Antibody variants against a bacterial methylthioribose-1-phosphate isomerase

The target was a bacterial methylthioribose-1-phosphate isomerase, or possibly one domain of it: MDETRPRNQGSQLTAFELGQNGVPHTIIADNTGGHLMQHGMVDMVIVGSDRTTAQGDVANKIGTYLKAVAAFDNGVPFYAALPTFSIDLKIKDGLREIPIETRGEEEIKYMTGLTCDGRTETILIAPEQSRAVNYGFDVTPAHLVTALITERGICKASEEAIKTLFLNQ

The starting antibody Fv and first template, with each chain numbered sequentially, was: VH: QVQLVQSGAEVKKPGASVKVSCKGSGYPVWIAQIHWVRQAPGQRLEWIGEIISHRDTIKYNQKFKGRVTLTVDISASTAYMELSSLRSEDTAVYYCARGFPRGRLDIWGQGTLVTVSS VL: DVVMTQSPLSLPVTPGEPASISCRSSQSLVNRNKVNVLNWYLQKPGQSPQLLIFGVSNRASGVPDRFSGSGSGTDFTLKISRVEAEDVGVYYCMQSLNGLLTFGQGTKVEIK

Here is the predicted structure of the unmutated complex.
């Protein structure tokens, strides 16, 4: 799993929960996935979705699109696991219609962590005069998504399959 | 538990066709590759082909091209291999296997014995 | 077509001793990404094949560390550092260059 810069939710929260449950895991730097896929070390990629469009475009944490492209190039299946309430049936083209939030540049330029003597500190890790741009999300187009995994079942990332997923019985 | 369950043994005459099924349980077969491999008595494993239904791609070993058809029924989560114009040398155990890139066949069906005799 | 040749074809072993199986290809198995596309499978008596080693040297899930793979180009080796009774069966190397799969003849490992 990735470290998930800049907020480090992967290295801080997810690694803690997996460790508490005894699940084998390894934290990797962001962008390491392409290297692992090139060397045949990856069976599949599974990501979440913060928002999925009616045609199956997936908006998720920044870096998701890069993983999808690397997976596609290497023939590695790429899945999005999501609850069906996160599917927005009013939106079709995620690249054109989903506004991508920018966040404060301070998340990029500063880190917060525990010092070796136990204090929590926030430190500047880039030149103060440098600008940073912080996008929280990107959009993976449906054709790069092997399947959507939901509480209602597994379906293709397509308008027809998503409509069928929402039909009762 | 993820597994592949194949249809039962078949006895066929030369010139007939056989269709072997491979049903996935614990996962939908269409989200990964399905490979078909056979093993004649006392012989090595022989790759027949692969189908990657989520990419609409099929590859065949040229030895079988024209006689073999690979399909997937998405709604039934079942892959099929049909071999036509059977000959006695087609007598073998036929396996399906789940595949990932670079020939990683991680889950295999139990095998289906196809016997071709006159 | 890529021809895969294994040696030996029969390998009687004593439990606790090492074993080594050779696999040679008729052409280099290095793909355009500079990765050797060679895997090893084990077929235990009466069972379906199971993945043992992929990408020359990577053990599949659940495979003991007494199994190791090495080699590059056209010459590859599977080693068992200390053979156990459960290791009997037929070992196959397999290439996947250009997406076409070819198996070696198999090496039958038996207890003496």
């Amino acid at each position: 799993m990735d470290e998930t810069r800049p907020r480090n939710q992967g290295s801080q929260l997810t690694a803690f929960e997996l460790g508490q449950n005894g699940v084998p895991h390894t934290i990797i730097a962001d962008n390491t996935g392409g290297h692992l896929m090139q060397h045949g070390m990856v069976d599949m990629v599974i990501v979440g979705s913060d928002r999925t469009t009616a045609q199956g475009d997936v908006a998720n944490k920044i870096g998701t699109y890069l993983k999808a492209v690397a997976a596609f190039d290497n023939g590695v299946p790429f899945y999005a696991a999501l609850p069906t309430f996160s599917i927005d049936l009013k939106i079709k083209d995620g690249l054109r219609e989903i506004p991508i939030e920018t966040r404060g540049e301070e998340e990029i330029k500063y880190m917060t962590g525990l010092t070796c003597d136990g204090r929590t500190e926030t430190i500047l890790i880039a030149p103060e005069q440098s600008r940073a741009v912080n996008y929280g999300f990107d959009v993976t187009p449906a054709h790069l998504v092997t399947a959507l995994i939901t509480e209602r079942g597994i379906c293709k990332a397509s308008e027809e399959a998503i409509k069928t997923l929402f039909l009762n019985q | 538990q993820v597994q592949l369950v194949q249809s039962g043994a078949e006895v066929k005459k030369p010139g007939a066709s056989v269709k072997v099924s491979c049903k996935g349980s614990g996962y939908p077969v269409w989200i990964a590759q399905i490979h078909w491999v056979r093993q004649a008595p006392g012989q090595r494993l022989e790759w027949i082909g692969e189908i990657i239904s989520h990419r609409d791609t099929i590859k065949y070993n040229q030895k079988f091209k024209g006689r073999v058809t690979l399909t997937v029924d998405i709604s039934a989560s079942t892959a099929y291999m049909e071999l036509s114009s059977l000959r006695s040398e087609d007598t073998a155990v036929y396996y399906c296997a789940r595949g990932f890139p670079r020939g990683r066949l991680d889950i295999w069906g139990q095998g289906t014995l196809v016997t071709v005799s006159s | 077509d890529v021809v895969m040749t294994q040696s030996p074809l029969s390998l009687p072993v004593t439990p606790g001793e090492p074993a080594s199986i050779s696999c040679r290809s008729s052409q280099s198995l290095v793909n355009r990404n500079k990765v050797n596309v060679l895997n090893w499978y084990l077929q235990k008596p009466g069972q379906s094949p199971q993945l043992l080693i992929f990408g020359v040297s990577n053990r599949a899930s659940g495979v003991p560390d007494r199994f190791s793979g090495s080699g590059s180009g056209t010459d590859f080796t599977l080693k068992i550092s200390r053979v156990e009774a459960e290791d009997v069966g037929v070992y196959y190397c397999m290439q996947s260059l250009n997406g076409l799969l070819t198996f070696g003849q198999g090496t039958k490992v038996e207890i003496k």

Every structure and outcome described here was predicted by computer, and none was measured.

Step 1 swapped a proline in heavy-chain CDR-H3, P101G, and the modelled interface deteriorated. Pro101 had rested against the target's loop residues Gly75 and Val76, whereas the glycine variant could not be placed reliably. Glycine gives up both the nonpolar surface of the proline ring and its restraint on the backbone, and either loss may have mattered. Proline stayed.

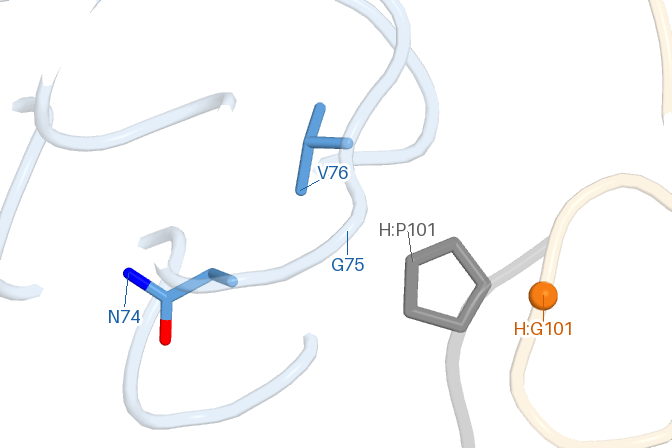
Heavy-chain P101G beside target Asn74, Gly75 and Val76, with the old side chain gray, the new one orange and target residues blue. Each close-up shows one of several predicted models, with close polar atoms joined by dashes; the text counts only contacts that most of the models share.

Step 2, heavy-chain I31D in CDR-H1, underperformed in silico. Ile31 had lain against Tyr79 on a target strand and hydrogen-bonded to it through its own backbone. With aspartate, no dependable binding geometry emerged. Aspartate has the same backbone groups, so the likelier problem was the cost of pulling a charged side chain out of water onto a largely nonpolar surface. The template kept isoleucine.

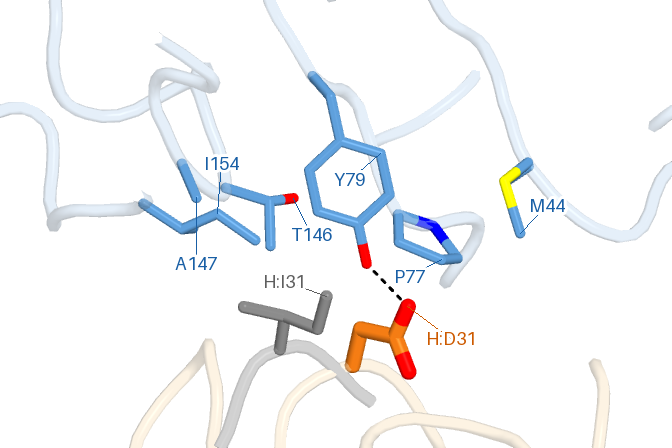
Heavy-chain I31D with target Tyr79 and nearby Met44, Pro77 and Ile154.

In step 3, heavy-chain F100L in CDR-H3 was predicted to destabilize the complex. Phe100 had covered target Met44 and Pro77, while the leucine variant's position was too uncertain to assign contacts. Leucine is also hydrophobic, which suggests that the size or flat shape of the ring counted as well. The swap was dropped.

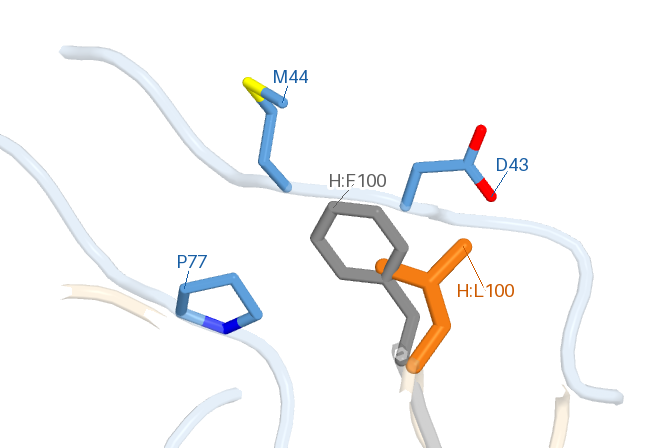
Heavy-chain F100L near target Asp43, Met44 and Pro77.

With step 4, heavy-chain R104K in CDR-H3, the modelled interface improved. Arginine and lysine each formed a salt bridge with target Asp43, and the only addition was a contact between heavy-chain Arg102 and target Gln38. That hardly explains the gain, though lysine's compact charged tip may have fitted this target loop better than arginine's broad one. Lys104 entered the template.

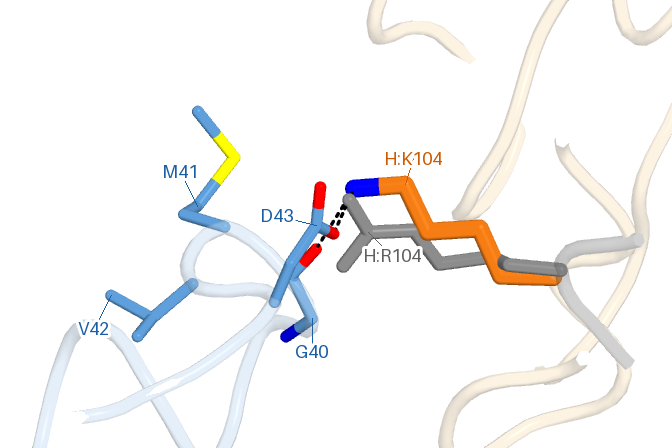
Heavy-chain R104K beside the target loop from Gly40 to Asp43.

Step 5, heavy-chain H54Y in CDR-H2, outperformed the template in silico. Histidine had touched only target Thr146, while tyrosine kept that contact and also reached target Pro77. Aromatic faces sit well against proline rings, and spanning the two residues plausibly buried more surface. Tyr54 was carried forward with Lys104.

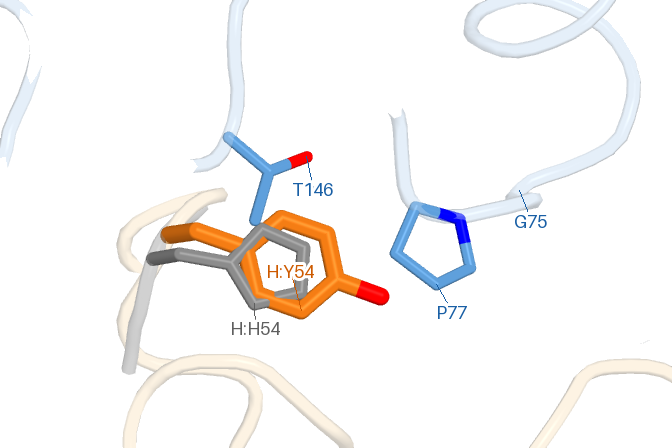
Heavy-chain H54Y with target Gly75, Pro77 and Thr146.

Step 6 made heavy-chain W30L in CDR-H1, and the modelled interface deteriorated sharply. Trp30 had stretched across the target's strand residues Ala147, Ile154 and Cys155 and on to Lys156. The leucine variant had no trustworthy placement. Probably the much smaller side chain could not cover the patch that tryptophan's fused rings had spanned, and the size of the loss suggests an anchoring role. Tryptophan remained.

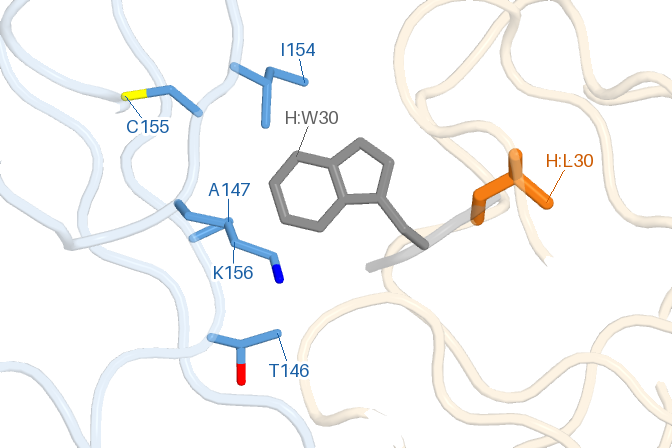
Heavy-chain W30L, overlaid on the template's pose, with target Ala147, Ile154, Cys155 and Lys156.

Heavy-chain K104A, step 7, was predicted to destabilize the complex severely. In the template, Lys104 both leaned on target Asp43 and paired with its charge. Alanine's methyl group has neither the reach nor the charge for this, and the prediction settled on no reliable arrangement. An acidic group left without a partner at an interface can be costly, which may account for the result. Lysine was retained.

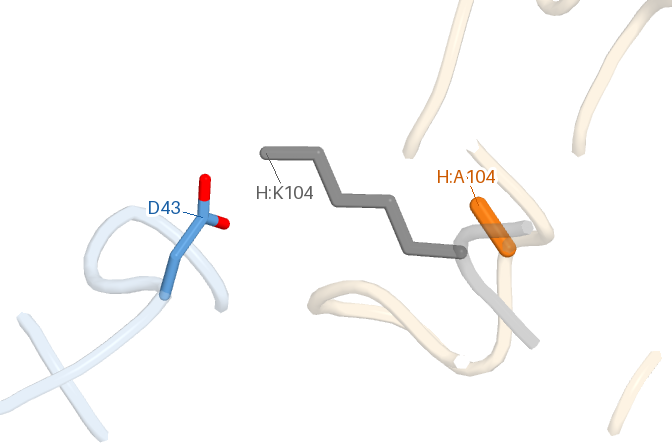
Heavy-chain K104A, overlaid on the template's pose, with target Asp43.

In step 8, heavy-chain Y54V underperformed by a wide margin in silico. Tyrosine had bridged target Pro77 and Thr146, but with valine it was unclear how the antibody would sit. The order at this position was thus tyrosine, histidine, then apparently valine, consistent with a need for a ring that reaches further than a short, branched side chain can. The template kept Tyr54.

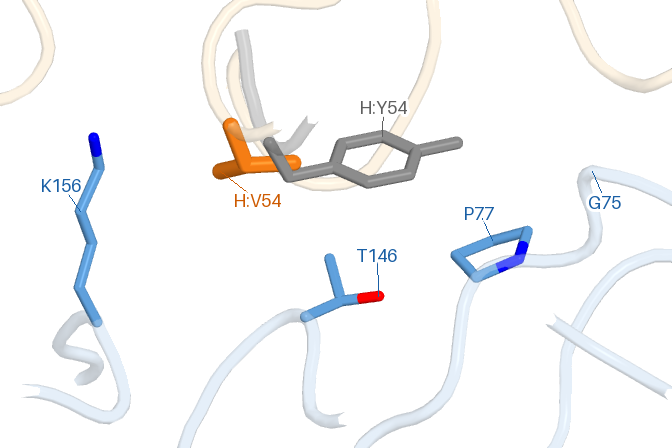
Heavy-chain Y54V, overlaid on the template's pose, with target Gly75, Pro77, Thr146 and Lys156.

Step 9 tried heavy-chain F100M, and the modelled interface deteriorated. By now Phe100 contacted target Asp43 as well as Met44 and Pro77. Methionine held on to Asp43 alone, losing both nonpolar partners. Since neither branched leucine nor flexible methionine matched phenylalanine, the site seemed to prefer a broad, rigid ring. Phe100 stayed in place.

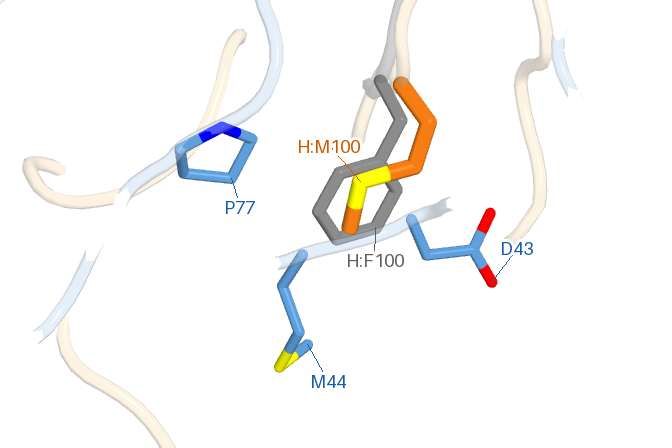
Heavy-chain F100M near target Asp43, Met44 and Pro77.

Step 10, heavy-chain R102F in CDR-H3, was predicted to stabilize the complex. Arginine had donated hydrogen bonds to the backbone of target Met37 and Gln38. Phenylalanine gave those up and lay along target Gln38, His39 and Gly40, where a helix runs into a loop. Elsewhere, heavy-chain Lys104 gained a hydrogen bond to the backbone of target Gly40, light-chain Asn33 met target Gln38, and the light-chain framework residue Phe54 met target Met41.

Hydrogen bonds must compete with water, so trading them for buried surface can pay. Here the ring may also have let its neighbours settle closer to the target. Phe102 joined Tyr54 and Lys104 in the template.

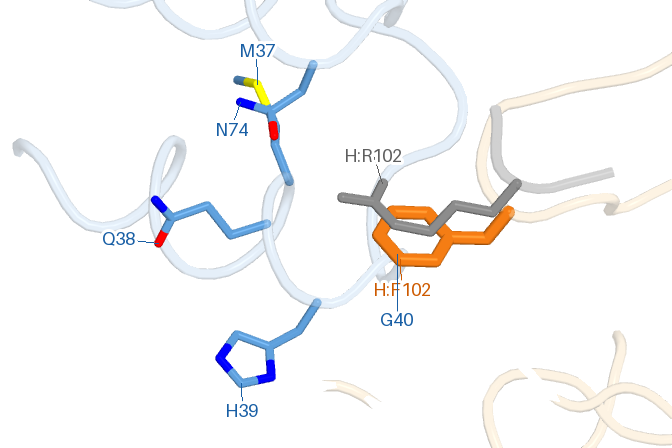
Heavy-chain R102F with target Met37, Gln38, His39 and Gly40.

Step 11, light-chain N58E in CDR-L2, left the modelled interface about as good as before. Asparagine and glutamate both touched target Met41, although light-chain Phe54 lost its contact with that residue. Apparently neither the added charge nor the lost contact mattered much. The template was unchanged.

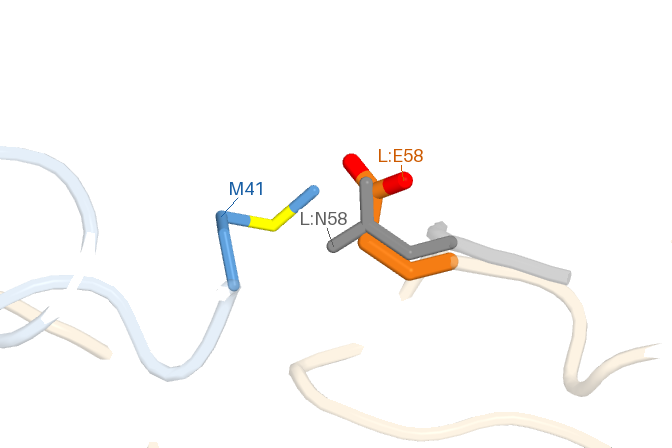
Light-chain N58E beside target Met41.

Step 12, heavy-chain K104R, restored the starting residue and underperformed in silico. Arginine preserved the salt bridge with target Asp43 but lacked lysine's hydrogen bond to the Gly40 backbone. Heavy-chain Phe102 also parted from target His39, and light-chain Phe54 from target Met41. Lysine had now come out ahead in two backgrounds, suggesting that the shape of the charged group mattered along with its sign. Lys104 was kept.

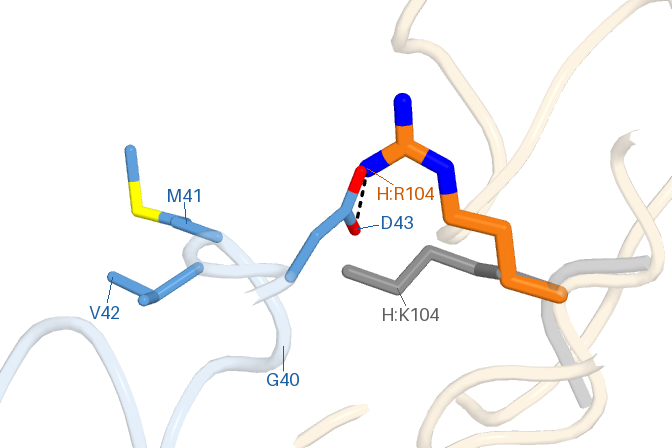
Heavy-chain K104R with target Gly40, Met41, Val42 and Asp43.

Under the swap of step 13, heavy-chain K104Y, the modelled interface deteriorated greatly. A neutral hydrogen bond to target Asp43 replaced the salt bridge, the bond to Gly40 disappeared, and the antibody shifted on the target. Light-chain Asn33 gained a hydrogen bond to the backbone of target Gln38, but heavy-chain Phe100 came away from target Met44 and Pro77, and light-chain Phe54 from target Met41. With small alanine and bulky tyrosine both faring so poorly, the missing charge was the likely common cause, perhaps compounded here by crowding. The template again kept lysine.

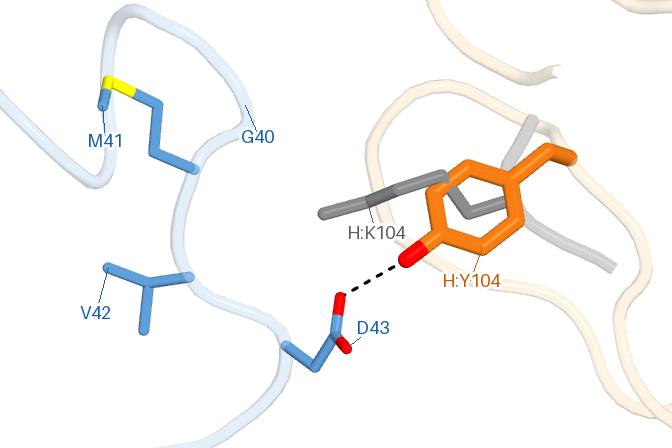
Heavy-chain K104Y beside the target loop from Gly40 to Asp43.

In step 14, light-chain N33S in CDR-L1 performed on a par with the template in silico. Asparagine had rested on target Gln38, whereas the shorter serine only grazed Gln38 and His39. Light-chain Phe54 once more lost target Met41 without evident cost, so these light-chain contacts appeared to be secondary. The swap was not adopted.

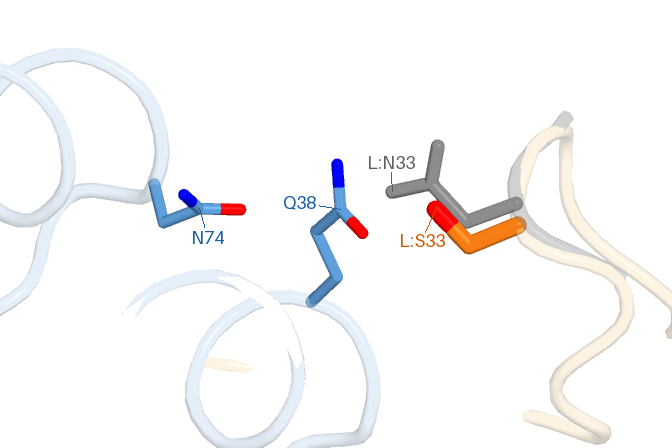
Light-chain N33S with target Gln38 and Asn74.

The best design overall was the template from step 10, heavy-chain H54Y+R102F+R104K. It far outperformed the starting antibody in silico, and its interface was predicted with confidence. Its sequence was: VH: QVQLVQSGAEVKKPGASVKVSCKGSGYPVWIAQIHWVRQAPGQRLEWIGEIISYRDTIKYNQKFKGRVTLTVDISASTAYMELSSLRSEDTAVYYCARGFPFGKLDIWGQGTLVTVSS VL: DVVMTQSPLSLPVTPGEPASISCRSSQSLVNRNKVNVLNWYLQKPGQSPQLLIFGVSNRASGVPDRFSGSGSGTDFTLKISRVEAEDVGVYYCMQSLNGLLTFGQGTKVEIK

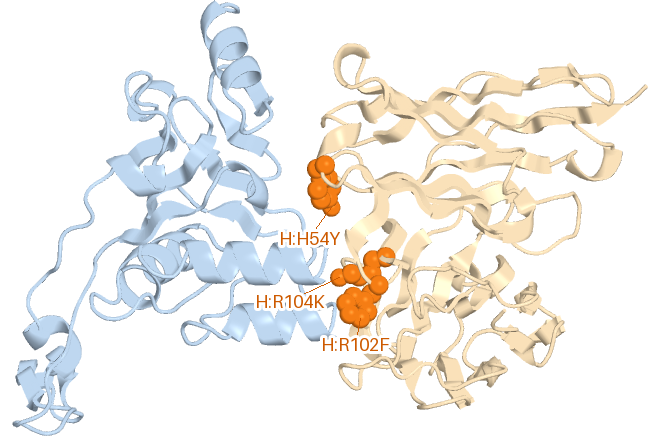
The whole final complex, with the target pale blue, the antibody pale orange and the side chains that differ from the start as orange spheres.

The predictions favored an interface carried by the heavy chain, with aromatic rings laid over the target's surface. Trp30 covered the strand patch around target Ile154, and Phe100 sat on target Met44 and Pro77. Tyr54 spanned target Pro77 and Thr146, and in the final model it also hydrogen-bonded to the Gly75 backbone. Phe102 was preferred to arginine at the helix end around target His39. Among these rings, the models favored nonpolar Ile31 against target Tyr79, rigid Pro101 against target Gly75 and Val76, and a positive charge at position 104 facing target Asp43, with lysine ahead of arginine.

The changes to avoid, by the same predictions, were aliphatic replacements for the rings at heavy-chain positions 30, 54 and 100, aspartate at 31, glycine at 101 and loss of the charge at 104. Light-chain positions 33 and 58 each tolerated the one polar swap tried. Heavy-chain Pro28 and Arg55 and light-chain Val35 and Phe54 also touched the target but were never varied, so their preferred side chains remained unknown.